# Editing a minibinder against a DUF6848 protein

Our target was a DUF6848 domain-containing protein from Eubacteriales, and the sequence we used may represent just one domain of it.

Target sequence: MQEIIEEKEDLKIGVIDEENLKAKYGKVYKVEVEIEDISEEFTFYFKAPNSASLNRYIKNASKKHLQAGIDFAQENVIEEQIEQFKNTIKDYVGISQMVATKLLGFLGFTDNVTAKKL

The starting minibinder, 66 residues long: NIFAEFLRMGEKDAYKFIREIIQEYAKEKGISEEEAYILFFKYLAEYADENMRIRVYEDGEEIDEQ

Folding the sequences together gives this model.
């Protein structure tokens, strides 16, 4: 089996993992978060939310916004990172809220937020 | 700055923090706690846009975020 692959999968940081994730989950978003005040950086991968997940967030956000964001982010993070994500929000729950906002924006809900007064 | 405190805060502490802030803000402004809750997260998102760096990538390419 002699395809000349000079770069082993183990040698391609991040790229190899993303291709494996795409094979498993389909569309995947890599999210890097840096919180300037604490000089910490986090990297998580999220699968594209389905309509059931979006509907749950929309129904819950007006009354339990914090929990809605947590639930939305946790159910969409890749299985390989669920425990890491749960541990992270024990210390920095705001990550879940900002992830939810970003993912909603890329799925077409940013128009509500970016609607300009014309 | 309450938004900076929230961004450094863990899940357990955040529920209590938000409840206290929302109760005081709603009372001060004469609005419902539900309205105050919505406004808190709106202003938090605005604060986070200026004080967190969030980069999102699809297929190895960064999606246009500032």
């Amino acid at each position: 089996m002699q395809e000349i692959i000079e770069e082993k999968e183990d040698l391609k940081i991040g790229v190899i993992d993303e291709e494996n994730l795409k094979a498993k989950y389909g569309k995947v978003y890599k999210v890097e978060v840096e919180i300037e005040d604490i000089s910490e950086e986090f990297t998580f991968y999220f699968k594209a939310p389905n309509s059931a997940s979006l509907n749950r967030y929309i129904k819950n956000a007006s009354k339990k916004h914090l929990q809605a964001g947590i639930d939305f982010a946790q159910e969409n993070v890749i299985e390989e990172q669920i425990e890491q994500f749960k541990n992270t929000i024990k210390d920095y729950v705001g990550i879940s809220q900002m992830v939810a906002t970003k993912l909603l924006g890329f799925l077409g809900f940013t128009d509500n937020v970016t609607a300009k007064k014309l | 700055n309450i938004f900076a405190e929230f961004l450094r805060m863990g899940e357990k502490d955040a529920y209590k923090f938000i409840r206290e802030i929302i109760q005081e803000y709603a009372k001060e402004k004469g609005i419902s706690e539900e309205e105050a809750y919505i406004l808190f997260f709106k202003y938090l998102a605005e604060y986070a846009d200026e004080n967190m760096r969030i980069r999102v990538y699809e297929d190895g390419e960064e999606i246009d975020e500032q």

The site had two parts. One was a helical face of the target, with the greasy side chains of L66, I70, V93 and M98 near the polar Q67 and Q97. The other was an exposed strand edge, running from K30 to E34, with Y29, K102 and F106 nearby. The binder laid its helices against the first and paired its own strand with the second.

Every structure and every change in binding here came from a computational model, and none was observed in an experiment. A script chose the edits, all on the binder, and each candidate was built on and compared with the current lead, initially the starting design.

## 1. E34→N + E58→L

The thing to know about this pair is that it was predicted to leave the interaction about where it was. Binder position 34 only grazed the target's S62 and K63 with either side chain. In a binder loop, leucine 58 gave up a salt bridge to target K27 but still rested against K27 and Y29, suggesting that the charge was dispensable. The starting design stayed the lead.

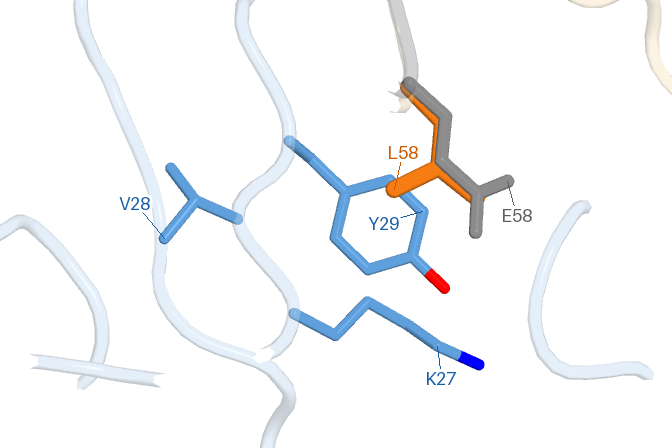
E58→L beside target K27, V28 and Y29, with the old side chain gray, the new one orange and the target's residues blue. Here and below, any dashes link polar atoms that lie close in one sampled model; the text follows the consensus of the predictions, so the two can differ.

## 2. F6→W + E58→Q

We evaluated these edits for predicted binding, and the call was unfavorable. In the binder's first helix, tryptophan kept the phenylalanine's contacts with target L66, V93 and Q97 and added G94. Glutamine 58 lost both the salt bridge and the contact with Y29. Elsewhere, binder I18 left target L66 and binder E65 left F106. The larger ring may have disturbed the fit, but either edit could have been responsible.

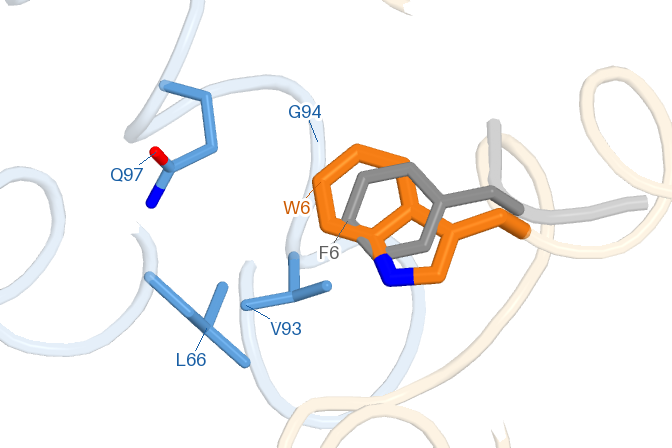
F6→W among target L66, V93, G94 and Q97.

## 3. E34→D + Y37→F + I54→N + E58→Y

In this candidate, modelled recognition of the target was poorer. On the binder's strand, I54 had nestled against target V33, M98 and K102, whereas the polar asparagine reached only K102. Phenylalanine 37 lacked the hydroxyl that had bonded to the backbone of target H65, tyrosine 58 kept only its packing against K27, and aspartate 34 remained marginal. The lost hydrophobic contact at 54 was one plausible cause among several.

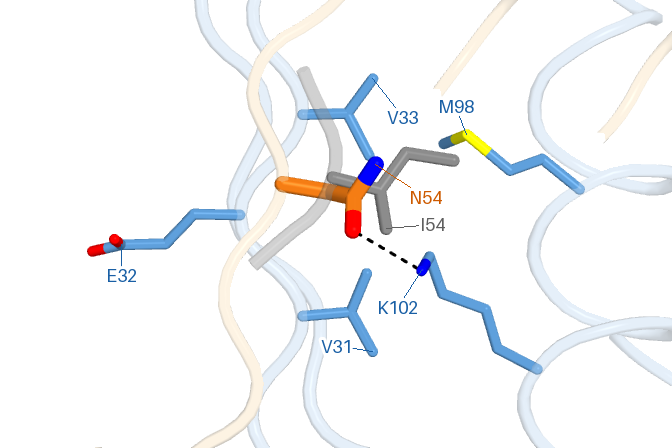
I54→N near target V31, E32, V33, M98 and K102.

## 4. F41→N + R53→M + R55→Y + I63→V

On this prediction, the four edits would make binding little different, although the binder shifted. Its strand slid along the target's, so position 53 paired with E32 instead of E34, and position 55 with K30 instead of E32. Asparagine 41 traded ring contacts for a hydrogen bond to target Q97, and valine 63 lost touch with Y29 and F106. Binder L7 newly met target I35, I95 and M98, perhaps offsetting the losses. The lead was unchanged.

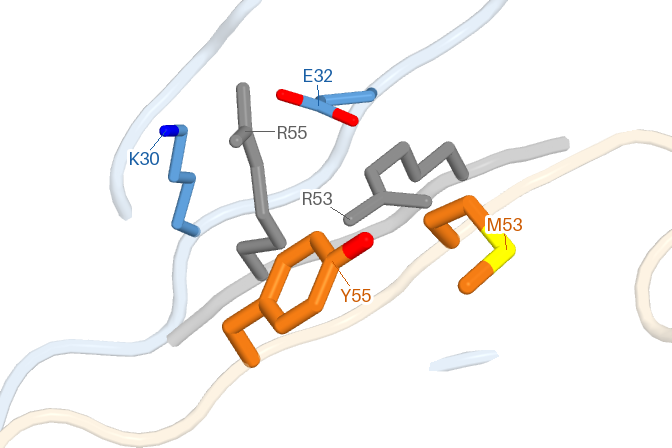
R55→Y and R53→M by target K30 and E32, with the old binder laid onto the new pose.

## 5. Y15→S + F41→Q + R53→H + I54→R

The predicted effect of this set on binding was unfavorable, and the binder moved again. In its second helix, serine 15 scarcely reached target L66 and lost the tyrosine's hydrogen bond to Q67. Glutamine 41 exchanged ring contacts for a hydrogen bond to the target's Y57. Histidine 53 no longer paired with the target strand, and arginine 54 found no stable partner, as might happen to a charge placed at a greasy spot. Both halves of the interface had suffered.

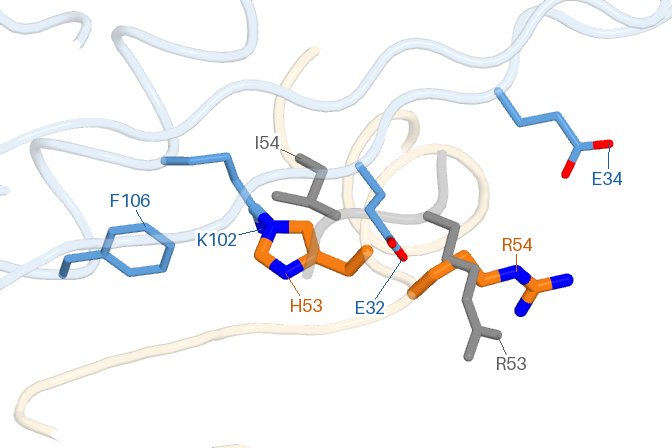
I54→R and R53→H near target E32, E34, K102 and F106, with the old binder laid onto the new pose.

## 6. E11→P

This single edit weakened the predicted interaction. Early in the binder's second helix, E11 had made a backbone hydrogen bond to target I89. Proline has no backbone NH to donate, and that bond vanished, along with the neighbouring one from binder G10 to target D91. The ring touched target I70, K90 and V93, but apparently that did not cover the loss.

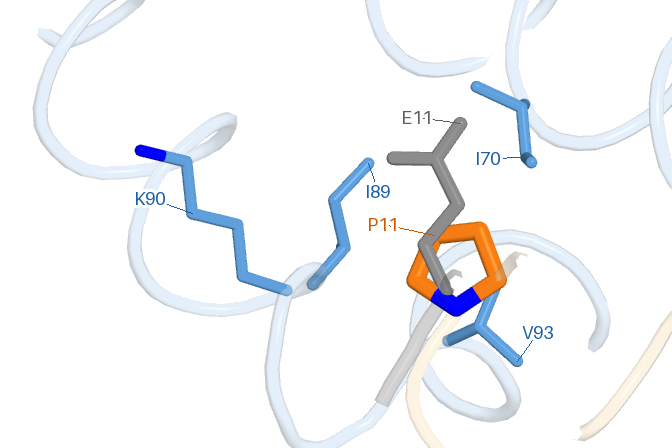
E11→P beside target I70, I89, K90 and V93.

## 7. Y25→W + E34→N + R53→K + E58→L

For this combination, the call on predicted binding was favorable, and all four edits went into a new lead. The contacts did not explain why. Binder position 25 had no lasting contact with the target before or after, and lysine 53 kept the backbone bond to target E34 while losing the packing there. Asparagine 34 and leucine 58 behaved much as in candidate 1, where they had been neutral together. That pointed to the other two edits, or to the combination.

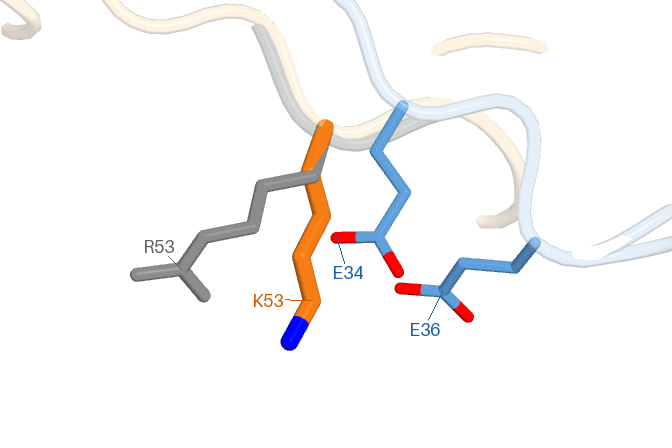
R53→K next to target E34 and E36.

## 8. E11→P

With this proline in the new lead, predicted recognition was again poorer. The backbone bond to target I89 disappeared, and this time so did the contact with I70, leaving K90 and V93. Losing the same bond twice supported the idea that it was worth having, so E11 stayed.

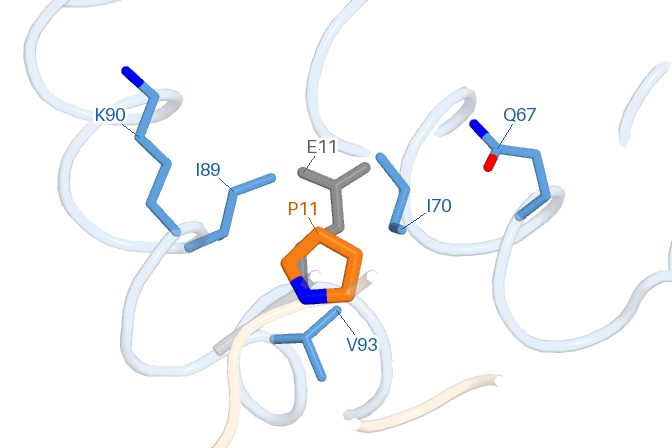
E11→P with target Q67, I70, I89, K90 and V93.

## 9. F6→E + I54→L

On this prediction, the pair would make binding much weaker, and the model could not place the binder reliably. Binder F6 had lain against target V93, a hydrophobic neighbour ill suited to a carboxylate. I54 had met V33, M98 and K102, and leucine, though equally greasy, branches differently. Without a trustworthy structure, we could not divide the blame.

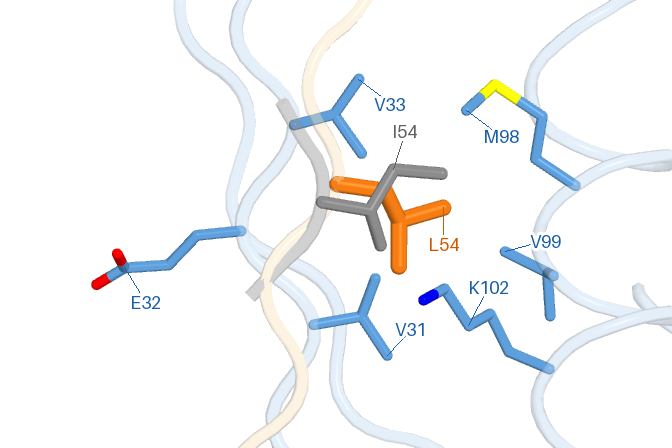
I54→L with target V31, E32, V33, M98, V99 and K102.

## 10. F41→L + M52→L

The computed effect of these leucines was favorable, and both were carried into the next lead. In the binder's third helix, leucine 41 gave up the ring's contacts with target H65 and L66 and only brushed target Y57 and Q97. Just before the binder's strand, leucine 52 kept target I35 and M98 and exchanged I95 for E34. Meanwhile binder F6 gained L66 and G94, and L7 gained G94. Perhaps the first helix had found a better seat, though neither edit was tested alone.

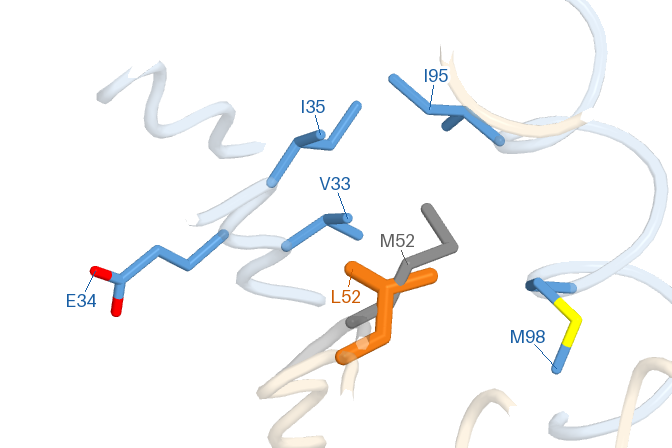
M52→L among target V33, E34, I35, I95 and M98.

## 11. V56→I

The thing to know about V56→I is that it left the modelled interaction essentially alone. This residue on the binder's strand still lay against target Y29 and V31, and swapped F106 for K102. There seemed to be room for an extra carbon but no reward for it, and the lead kept valine.

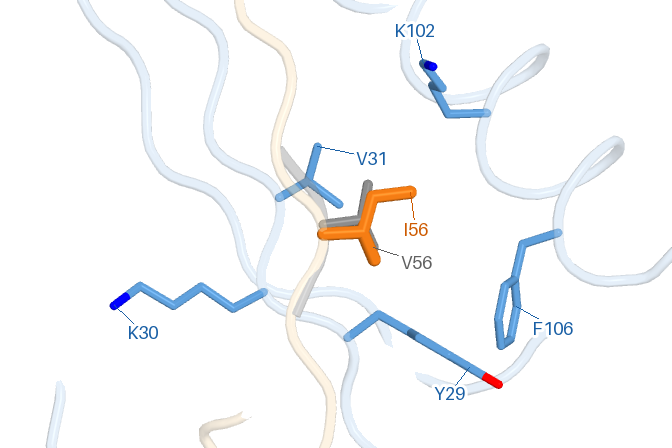
V56→I among target Y29, K30, V31, K102 and F106.

## 12. L7→A

We evaluated this smaller side chain, and the predicted call was unfavorable. In the binder's first helix, leucine had rested against target G94, while alanine only skimmed I35 and Y92. Farther off, binder Y37 lost target L66 and binder V56 lost V31, although R8 regained target I38. The leucine's bulk probably helped to position the binder as a whole.

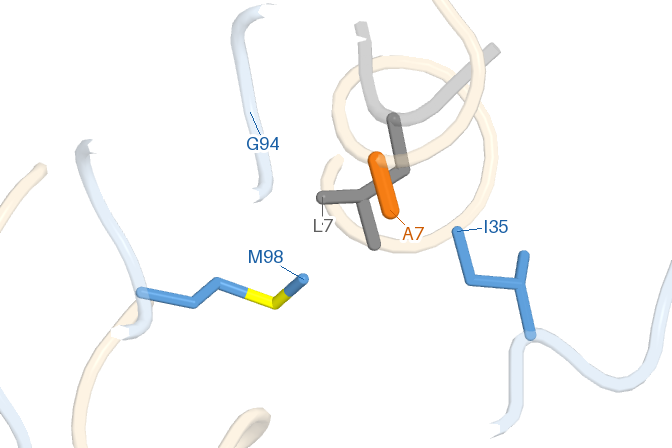
L7→A near target I35, G94 and M98.

## 13. Y15→K + Y57→F

In this candidate, predicted recognition was far poorer. Lysine 15 still touched target L66 and bonded to Q67, but lost the hydrogen bond to that residue's backbone. On the binder's strand, phenylalanine 57 kept the backbone pairing with K30 and the packing against K30 and E32, losing only the hydroxyl's bond to E32. Such modest changes did not readily explain so large a drop.

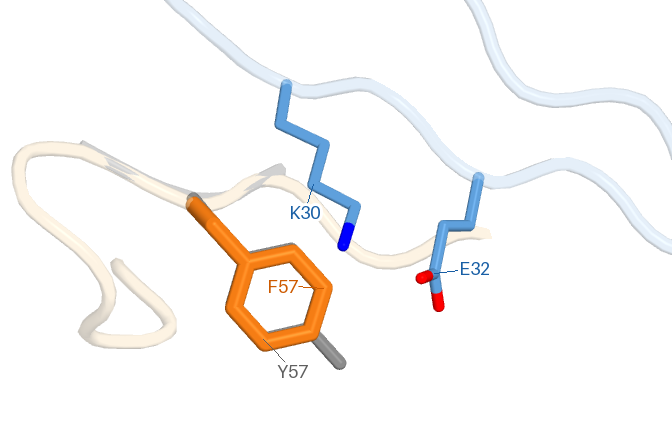
Y57→F across target K30 and E32.

## 14. F6→V + D49→W + I63→R + E65→M

By the model's account, these edits would make binding far weaker, and no dependable complex emerged. Binder F6 had spanned target L66, V93, G94 and Q97, a lot for valine to cover. Arginine 63 brought a charge to where isoleucine had met Y29 and F106. Binder E65 had also touched F106, and D49 had grazed K102, so replacing both removed acids near a target lysine. Any of these could have contributed.

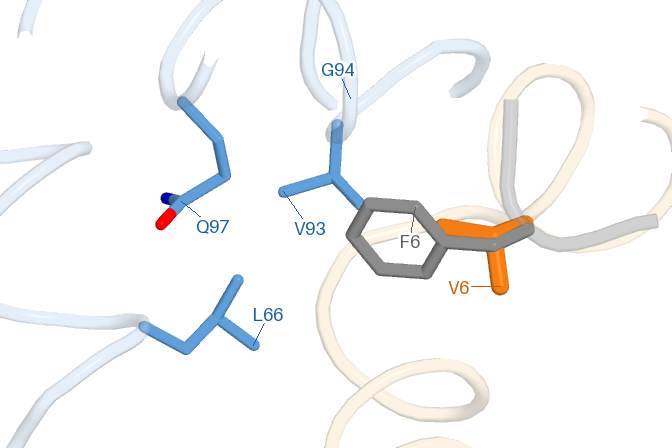
F6→V with target L66, V93, G94 and Q97.

## 15. G10→R + A14→P + E33→F + Y57→V

The predicted effect here was strongly unfavorable, again with no credible placement. Binder G10 had bonded to the backbone of target D91, in a loop that may need glycine's flexibility. Proline 14 risked distorting the second helix, and valine 57 removed a ring that had covered target K30 and E32. Binder E33 had only brushed H65. These were possible causes, none of them isolated.

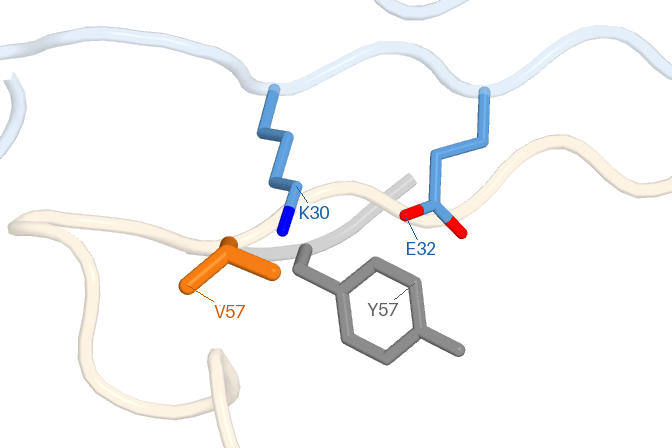
Y57→V with target K30 and E32.

## 16. L44→F

This edit strengthened the predicted interaction and became part of the lead. In the binder's third helix, leucine had hardly reached target Q97, whereas phenylalanine lay against G94, Q97 and M98. Glycine has no side chain, so the ring probably filled space left open on the target's helix. The gain came despite the loss of binder R8's salt bridge to target D37, L7's contact with G94 and Y37's with L66.

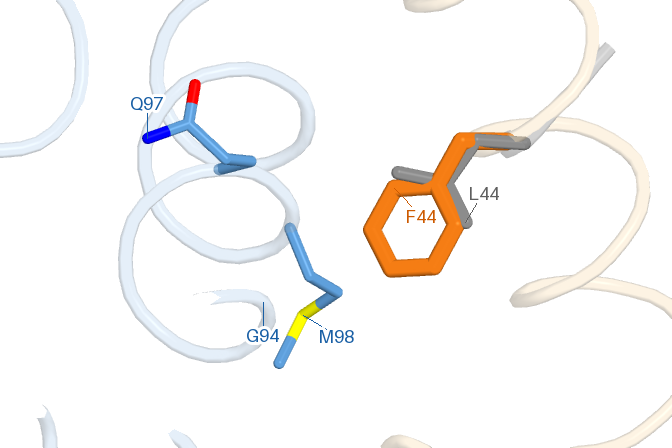
L44→F against target G94, Q97 and M98.

## 17. E11→P + D59→N

For this pair, the call on predicted binding was neutral. Proline once more cost the backbone bond to target I89, while the bond to D91 passed from binder G10 to M9. In the loop after the binder's strand, asparagine 59 traded a salt bridge with target K22 for packing against it and hydrogen bonds to the backbone of G26 and V28. Those may have compensated for the proline, although the lead had also changed since candidate 8. Neither edit was kept.

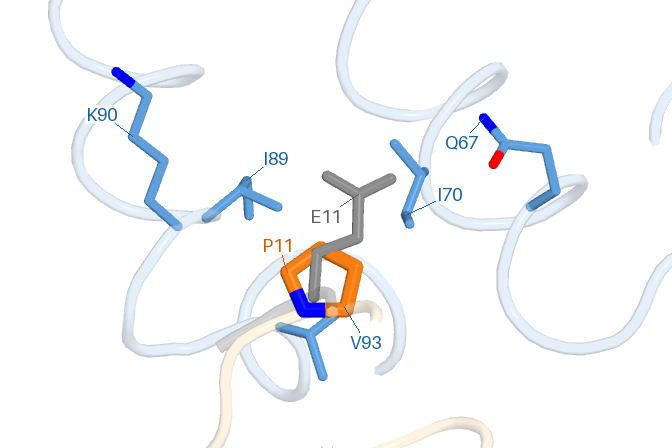
E11→P near target Q67, I70, I89, K90 and V93.

## The resulting design

The best design was candidate 16, carrying Y25→W + E34→N + F41→L + L44→F + M52→L + R53→K + E58→L. It was predicted to bind far better than the start, with a confidently modelled interface.

Final sequence: NIFAEFLRMGEKDAYKFIREIIQEWAKEKGISENEAYILFLKYFAEYADENLKIRVYLDGEEIDEQ

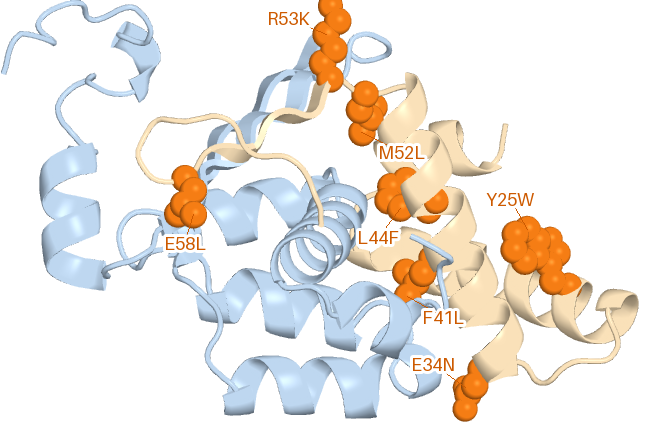
The whole final complex, with the target pale blue, the binder pale orange and the side chains that differ from the start as orange spheres.

## What this target wants from a binder

On the helical face, the predictions favored hydrophobic bulk in particular places. The clearest evidence came from single edits: phenylalanine at binder position 44, over target G94, Q97 and M98, and leucine rather than alanine at 7. Smaller suited the pairing of leucines at 41 and 52, which helped together. Binder F6, against target L66 and V93, and Y15, against L66 and Q67, looked worth keeping, since every candidate replacing them fared worse, though always with other edits present.

Along the strand edge, the favored designs kept backbone pairing from binder positions 53, 55 and 57 to target E34, E32 and K30. They also kept isoleucine at 54 against M98 and K102, and tyrosine at 57, again on evidence from combined edits. Either valine or isoleucine served at 56 against Y29 and V31, and position 58 did not need its charge.

Finally, the predictions favored preserving the backbone bonds from binder residues 9 to 11 to target V93, D91 and I89. They counselled against proline at 11 on its own, against shrinking 7 to alanine and, more tentatively, against polar or charged side chains at 6 and 54.